# A nanobody against a ubiquitin-like domain-containing protein from Eimeriorina

The target protein, possibly a single domain of it: MATDSSSGLSLPPKNGELREKEDAALQGDDLRLTVTLADREPVQIEVKSSTEVGYVKLLLAERLGVEAWRLRLFYHNDGKEVTLIDPMSLCDFKGIRPPTAELQAQVL

The starting nanobody (VHH): QLQLVESGGGLVQAGGSLRLSCTASGSVSEMGWFRQGPGKEREFVAYIIIIFESTYYADSVKGRFTISRDNAKNTLYLQMNSLKSEDTAVYYCAAESIRKGFATVWGKGTRVTVSS

Backbone model:
């Protein structure tokens, strides 16, 4: 079994038994998102770590009274801004892990 | 209902180039390319968020692939240069329609095979 020396285990190694256990963990644990916006109070959204970014945008859009396609979600990881794109799951991004994560949103 | 039609896949020798196209049947806010290699999970390749005029690439393709869009034709392109055997995959177009509900739409895929 190969171990990534970076300590980043965002995507587990693929072998039979280990993959099954890691796939079960990636089915989703409770994850509380705190989403910060420039001009209003942060929004808290409870989802699963396996939740797709597009669905998170839908939930946020309904809270904000805007259309989801106007939202960009992002966060900072190791000093670099990383944009979340709709088809990916939250757990696909390094540093977004249960039980909590902080995101930022921009409305255009 | 939004539909995506990919084209441009094929067999190419390592070091070669290929251009994929994806035409959307309706208005979209985001479009991009994902791929799934043999025995692997689908992975991100390149993406464009249209309203923010921003593009994003996976580290494995930066400098070799270029994503672009022709607004008049509602068509997304992926120019793939310096192809490697590890680029062999089915390439899928993905898009988000402009509407209130969540609906990421996927194309049927176009196969790219890079031979040594």
């Amino acid at each position: 079994m190969a171990t990534d020396s970076s300590s980043g285990l965002s995507l587990p190694p693929k072998n039979g038994e280990l993959r099954e256990k890691e796939d079960a963990a990636l089915q989703g644990d409770d994850l509380r998102l705190t989403v910060t916006l420039a001009d209003r109070e942060p929004v808290q959204i409870e989802v699963k770590s396996s939740t797709e970014v597009g669905y998170v945008k839908l939930l946020l859009a309904e809270r904000l009274g805007v259309e989801a396609w106007r939202l960009r979600l992002f966060y900072h990881n190791d000093g670099k801004e990383v944009t979340l794109i709709d088809p990916m799951s939250l757990c696909d991004f390094k540093g977004i892990r249960p039980p909590t994560a902080e995101l930022q949103a921009q409305v255009l | 209902q939004l539909q995506l039609v990919e084209s441009g896949g094929g067999l190419v020798q390592a070091g070669g180039s290929l251009r994929l196209s994806c035409t959307a049947s309706g208005s979209v806010s985001e479009m991009g390319w994902f791929r799934q290699g043999p025995g692997k999970e689908r992975e991100f390749v390149a993406y464009i968020i249209i309203i923010f005029e921003s593009t994003y690439y996976a580290d494995s393709v930066k400098g070799r692939f270029t994503i672009s869009r022709d607004n008049a034709k509602n068509t997304l392109y992926l120019q793939m240069n310096s192809l490697k055997s590890e680029d062999t995959a089915v390439y899928y177009c993905a898009a988000e329609s402009i509407r209130k509900g969540f609906a990421t739409v996927w194309g049927k895929g176009t196969r790219v095979t890079v031979s040594s």

Residues are numbered sequentially along each chain, without an antibody numbering scheme. All structures and binding outcomes described here were computed, not measured.

The site on the target comprised K57, W69 and R70 in helices; L71, R72, T83 and Q106 in strands; and K14, I85, D86, P87, M88 and L108 in loops. Each step made one or more substitutions in the best binder so far, called the parent, and was judged against it.

## Step 1: E96->T

Binder E96 lay at the base of the third antigen-binding loop, CDR3. Its contacts were unknown, since the starting design could not be placed reliably on the target.

The predicted effect of E96->T was a large improvement in target engagement, and the variant became the parent. T96 rested against target D86 and hydrogen-bonded to it. A short, neutral hydrogen-bond donor probably suited that carboxylate better than a second negative charge had.

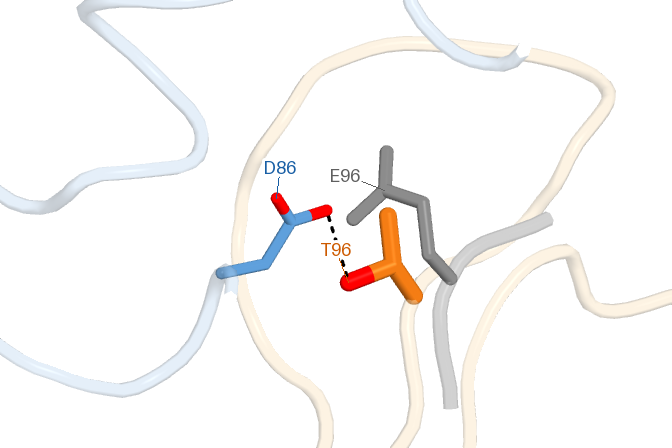
E96->T beside target D86, with the old side chain in gray, the new one in orange and the target in blue. Here and below, any dashes link polar atoms that lie close in one sampled model; only those that persist from model to model count as bonds in the text.

## Step 2: I50->W + S97->D

Neither binder I50, at the start of CDR2, nor S97, in CDR3, had a persistent target contact.

Following I50->W + S97->D, the complex showed impaired predicted binding, and the parent was retained. The new residues also lacked steady contacts, while binder F44 lost its packing against target M88. The added bulk or charge may have acted indirectly, but their effects could not be separated.

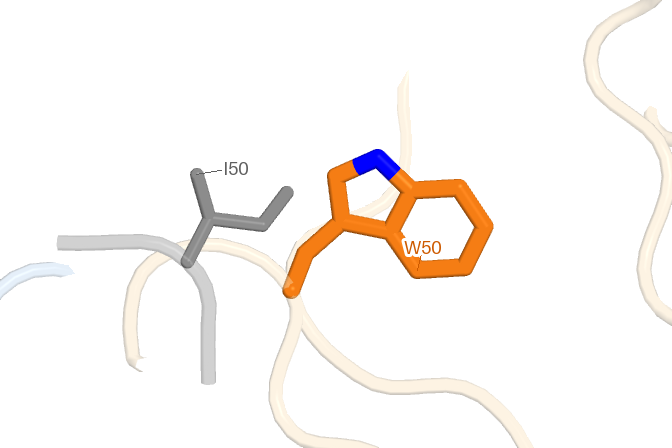
I50->W, with no target residue near enough to be drawn.

## Step 3: Y47->L + F102->S

Binder Y47, in the framework, lay against target I85 and P87. Binder F102, in CDR3, touched target G54, Y55 and L58.

As a result of Y47->L + F102->S, expected affinity decreased sharply, and both substitutions were discarded. The variant had no dependable binding orientation. Lost aromatic packing was a likely cause, although this step alone could not assign it to either position.

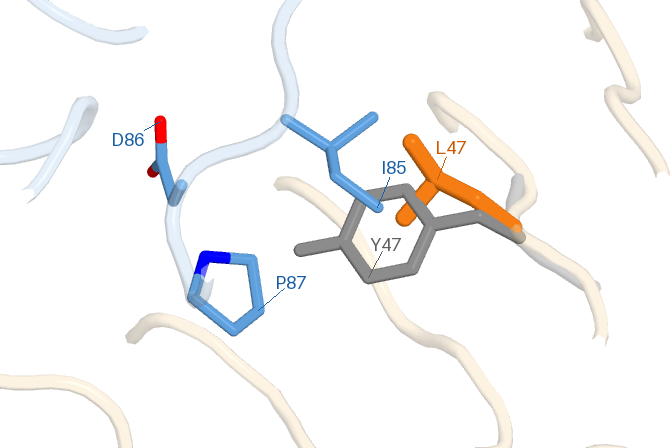
Y47->L near target I85, D86 and P87, with the variant laid onto the parent's pose.

## Step 4: I51->G

Binder I51, in CDR2, packed against target W69 and L108.

With I51->G, predicted binding improved, and the substitution was carried forward. G51 only grazed target L108, and binder F102 lost contact with target G54. Reduced contact does not itself explain a gain. Glycine may have relieved crowding or allowed a more favorable turn in the loop.

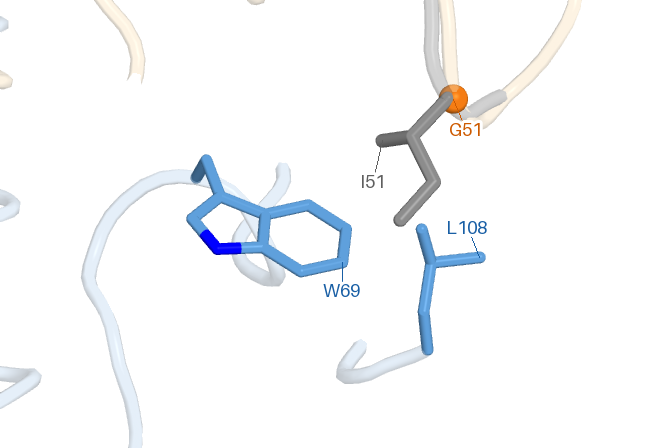
I51->G beside target W69 and L108.

## Step 5: Y47->I

Y47->I put a branched aliphatic side chain in place of the binder ring that covered target I85 and P87.

Its effect on modelled target engagement was a large reduction, and the parent kept Y47. No reliable complex emerged. Hydrophobic character alone was apparently insufficient, perhaps because isoleucine lacks the reach and flat face of tyrosine.

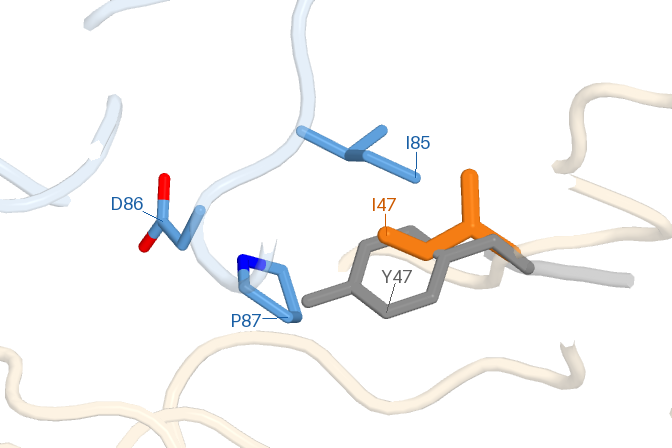
Y47->I with target I85, D86 and P87.

## Step 6: Y47->D

Y47->D exchanged the same binder tyrosine, the partner of target I85 and P87, for a small acidic residue.

Following this substitution, predicted binding was severely impaired, and the parent stood. The nanobody could no longer be positioned with confidence. Aspartate offered little nonpolar surface and probably brought a repelling charge close to target D86.

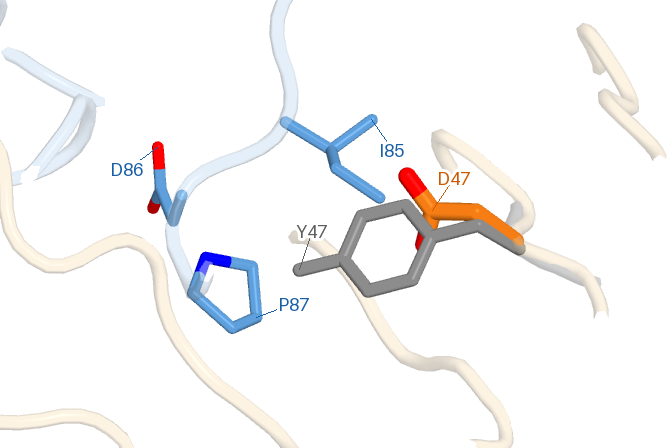
Y47->D near target I85, D86 and P87, with the variant superimposed on the parent's pose.

## Step 7: F52->W

Binder F52, in CDR2, sat among target R70, L71, R72, Q106 and L108.

As a result of F52->W, computed affinity decreased, and phenylalanine was retained. W52 hydrogen-bonded to the backbone of target R70 and packed against target R72, Q106, V107 and L108, while binder F102 regained target G54. The larger ring no longer packed against target R70 or L71, which suggested a poorer fit that the new hydrogen bond did not repay.

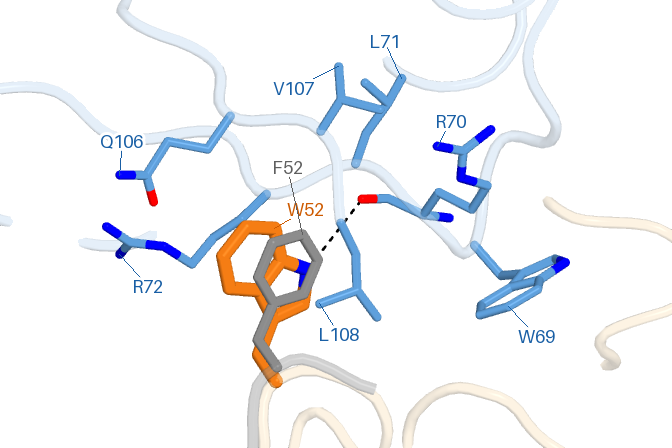
F52->W among target W69, R70, L71, R72, Q106, V107 and L108.

## Step 8: S29->F

Binder S29, in CDR1, lay against the indole ring system of target W69.

With S29->F, predicted binding suffered greatly, and the variant was set aside. F29 still touched target W69, but the nanobody had moved. The space that held serine probably could not accept a phenyl ring without disturbing the rest of the interface.

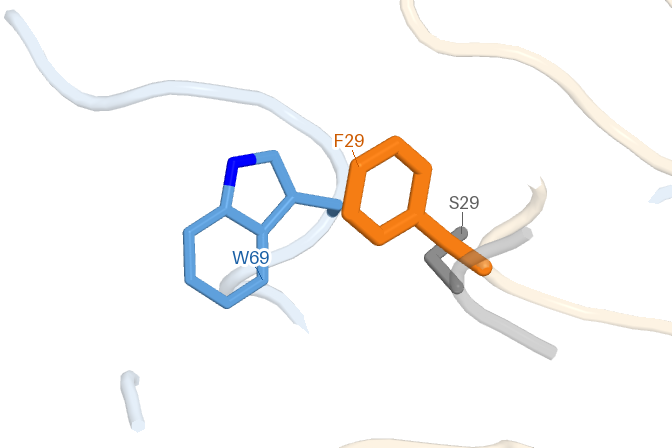
S29->F beside target W69.

## Step 9: E30->Y

Binder E30 formed a salt bridge with target K57. It also packed against target D86 and hydrogen-bonded to its backbone, despite the closeness of their negative charges.

The computed effect of E30->Y was much weaker target engagement, so E30 stayed. The variant found no well-defined position. Losing the salt bridge and adding a bulky ring likely cost more than any relief of repulsion returned.

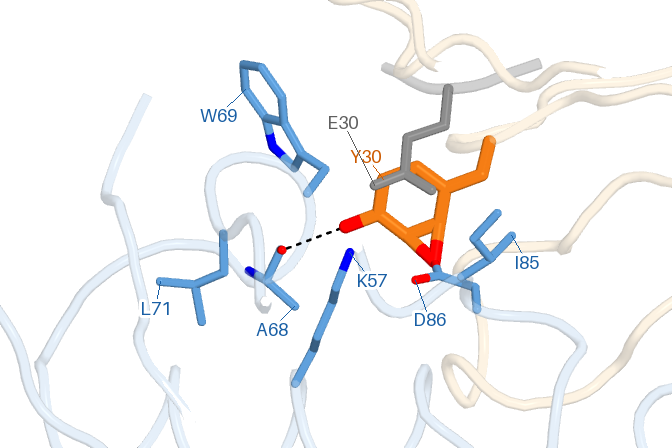
E30->Y among target K57, A68, W69, L71, I85 and D86.

## Step 10: Y47->L

Here Y47->L was made alone, replacing the binder ring over target I85 and P87 while leaving binder F102 intact.

Following the substitution, modelled binding was greatly impaired, and the parent was unchanged. No trustworthy orientation remained. Leucine, isoleucine and aspartate had all fared alike, suggesting that this target loop favored a broad ring, a common partner for proline.

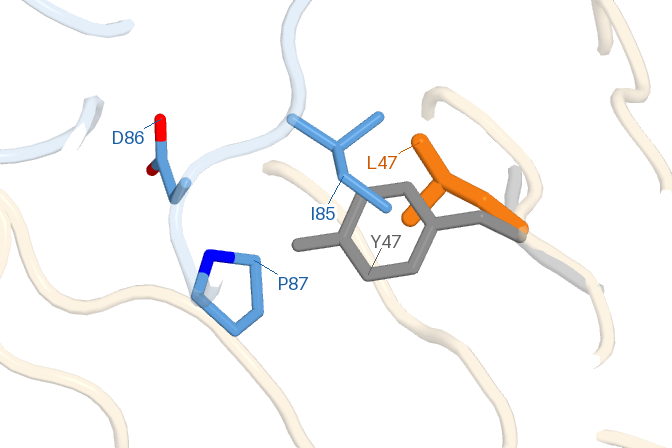
Y47->L near target I85, D86 and P87, with the variant overlaid on the parent's pose.

## Step 11: G51->L

Binder G51 made only glancing contact with target L108.

As a result of G51->L, expected affinity decreased, and glycine was kept. L51 reached target W69, R70 and L108, the nanobody shifted, and binder F102 again touched target G54. Both leucine and isoleucine made more contact here than glycine yet fared worse, consistent with a need for space or backbone freedom.

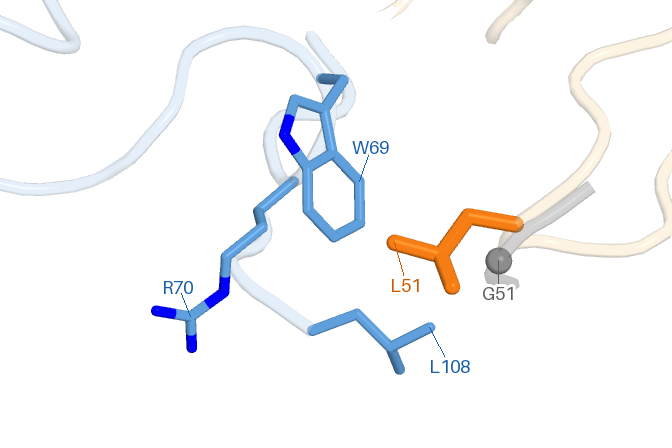
G51->L with target W69, R70 and L108.

## Step 12: S29->M

S29->M gave a long, flexible side chain to the binder position touching target W69.

In this case predicted binding suffered heavily, and serine remained. M29 preserved the contact, but the binding orientation changed, as it had with phenylalanine. The shared result pointed to size as the difficulty, although loss of the serine hydroxyl may also have mattered.

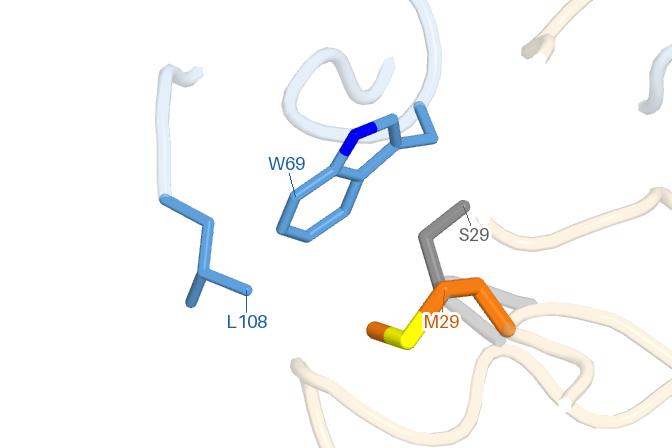
S29->M near target W69 and L108.

## Step 13: I49->L + F102->Y

Binder I49, at the edge of CDR2, brushed target R72, T83 and L84. Binder F102 rested on target L58.

The joint effect of I49->L + F102->Y was improved predicted engagement, and both entered the parent. The nanobody shifted, with L49 packed against target R72 and Y102 lacking any lasting target contact. Leucine may have fitted the arginine's aliphatic stem better, or the change in CDR3 may have let the binder settle differently. Neither substitution was tested alone.

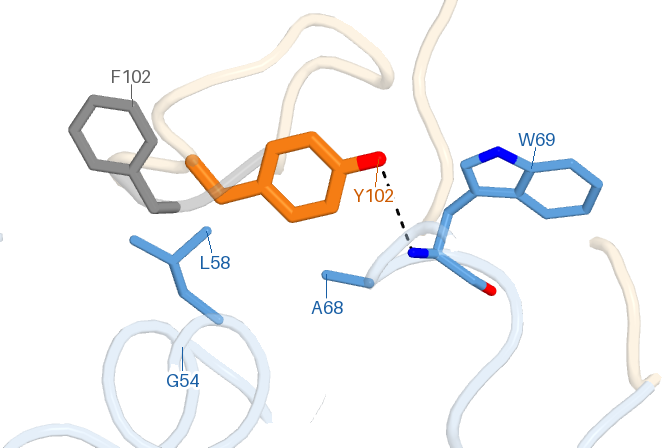
F102->Y with target G54, L58, A68 and W69.

## Step 14: F52->G + Y56->F

Binder F52 occupied the patch formed by target R70, L71, R72, Q106 and L108. Binder Y56, just beyond CDR2, touched target T83 and hydrogen-bonded to it.

Following F52->G + Y56->F, computed binding was much poorer, and neither was kept. G52 had no stable contact, while F56 met target T83 without the hydrogen bond. The nanobody moved, and its I50 replaced its S29 against target W69. The missing ring and missing hydroxyl could both have contributed.

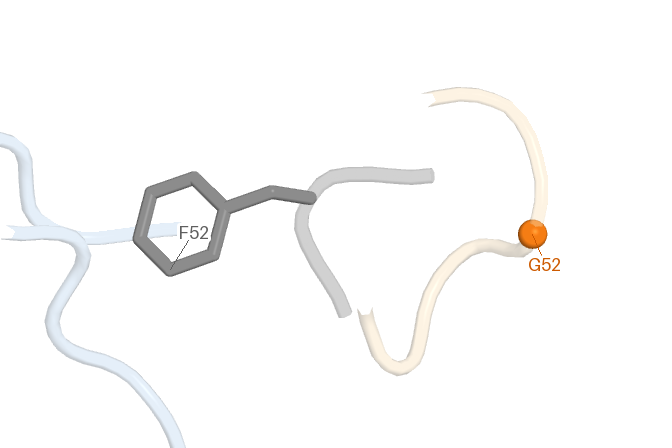
F52->G, with the parent laid onto the new pose and no target residue close enough to be drawn.

## Step 15: T96->N

Binder T96 both packed against and hydrogen-bonded to target D86.

As a result of T96->N, predicted affinity fell steeply, and threonine was retained. N96 still formed a hydrogen bond to target D86, but the packing disappeared and the orientation changed. Threonine's advantage over asparagine and glutamate therefore seemed to involve its compact, branched shape as well as its polarity.

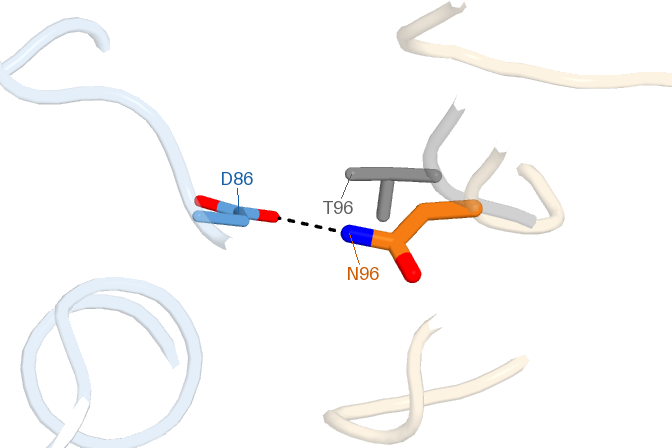
T96->N beside target D86.

## Step 16: E30->T + F52->E

Binder E30 engaged target K57 and D86, and binder F52 covered target R70, L71, R72, Q106 and L108.

With E30->T + F52->E, modelled binding suffered badly, and the pair was rejected. T30 lost the salt bridge and scarcely reached target D86, while binder E52 touched only target L108. In the shifted complex, binder T96 lost its hydrogen bond to target D86, binder Y47 packed against and hydrogen-bonded to that aspartate, and binder Y102 met the target's own E52. These gains apparently could not offset the losses, which could not be apportioned between the substitutions.

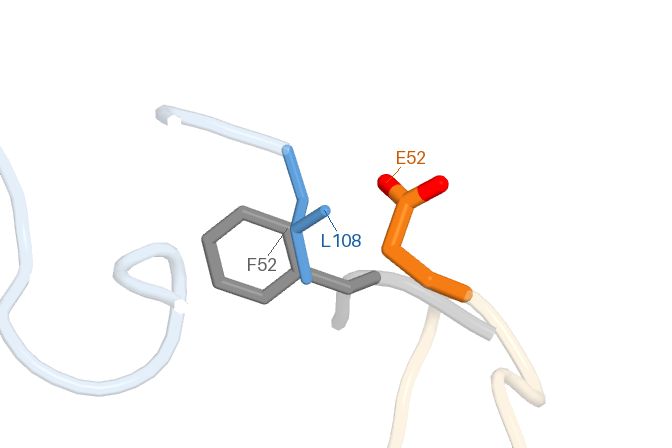
F52->E near target L108, with the parent laid onto the new pose.

## The design carrying E96->T + I51->G + I49->L + F102->Y

The best design overall came from step 13: QLQLVESGGGLVQAGGSLRLSCTASGSVSEMGWFRQGPGKEREFVAYILIGFESTYYADSVKGRFTISRDNAKNTLYLQMNSLKSEDTAVYYCAATSIRKGYATVWGKGTRVTVSS

It was predicted to bind far better than the starting nanobody, and its interface was modelled with confidence.

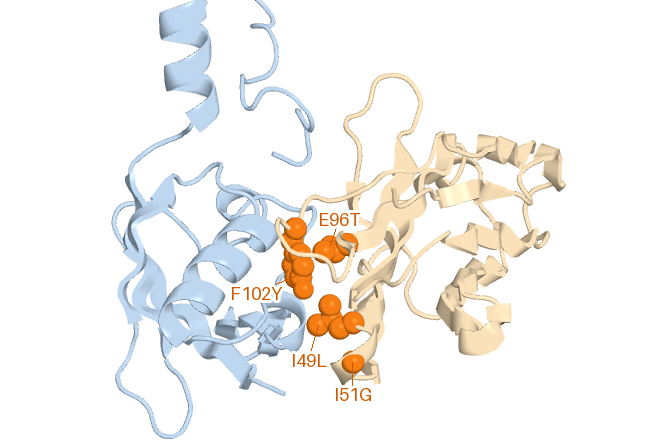
The whole final complex, with the target in pale blue, the binder in pale orange and the side chains that differ from the start as orange spheres.

## What the predictions favored

Around the target loop from I85 to M88, the predictions favored a tyrosine at binder position 47 over target I85 and P87, and a compact, neutral threonine at binder position 96 against target D86. Binder F34, F44, T104 and W106 added packing on this loop, and binder E41 formed a salt bridge with target K14, although none of these was varied.

Elsewhere they favored an acidic binder E30 paired with target K57, and a phenyl ring at binder position 52 against target R70 to R72, Q106 and L108. Binder L49 against target R72, and the hydroxyl of binder Y56 at target T83, were supported only by paired substitutions. Near target W69 and L108, small residues did best at binder positions 29 and 51.

The predictions argued against bulk at binder positions 29 and 51, aliphatic or acidic replacements at 47, a larger ring at 52, glutamate or asparagine at 96, and giving up the acid at 30. Added contacts did not reliably raise predicted affinity, which seemed to depend more on matching each side chain to the space available.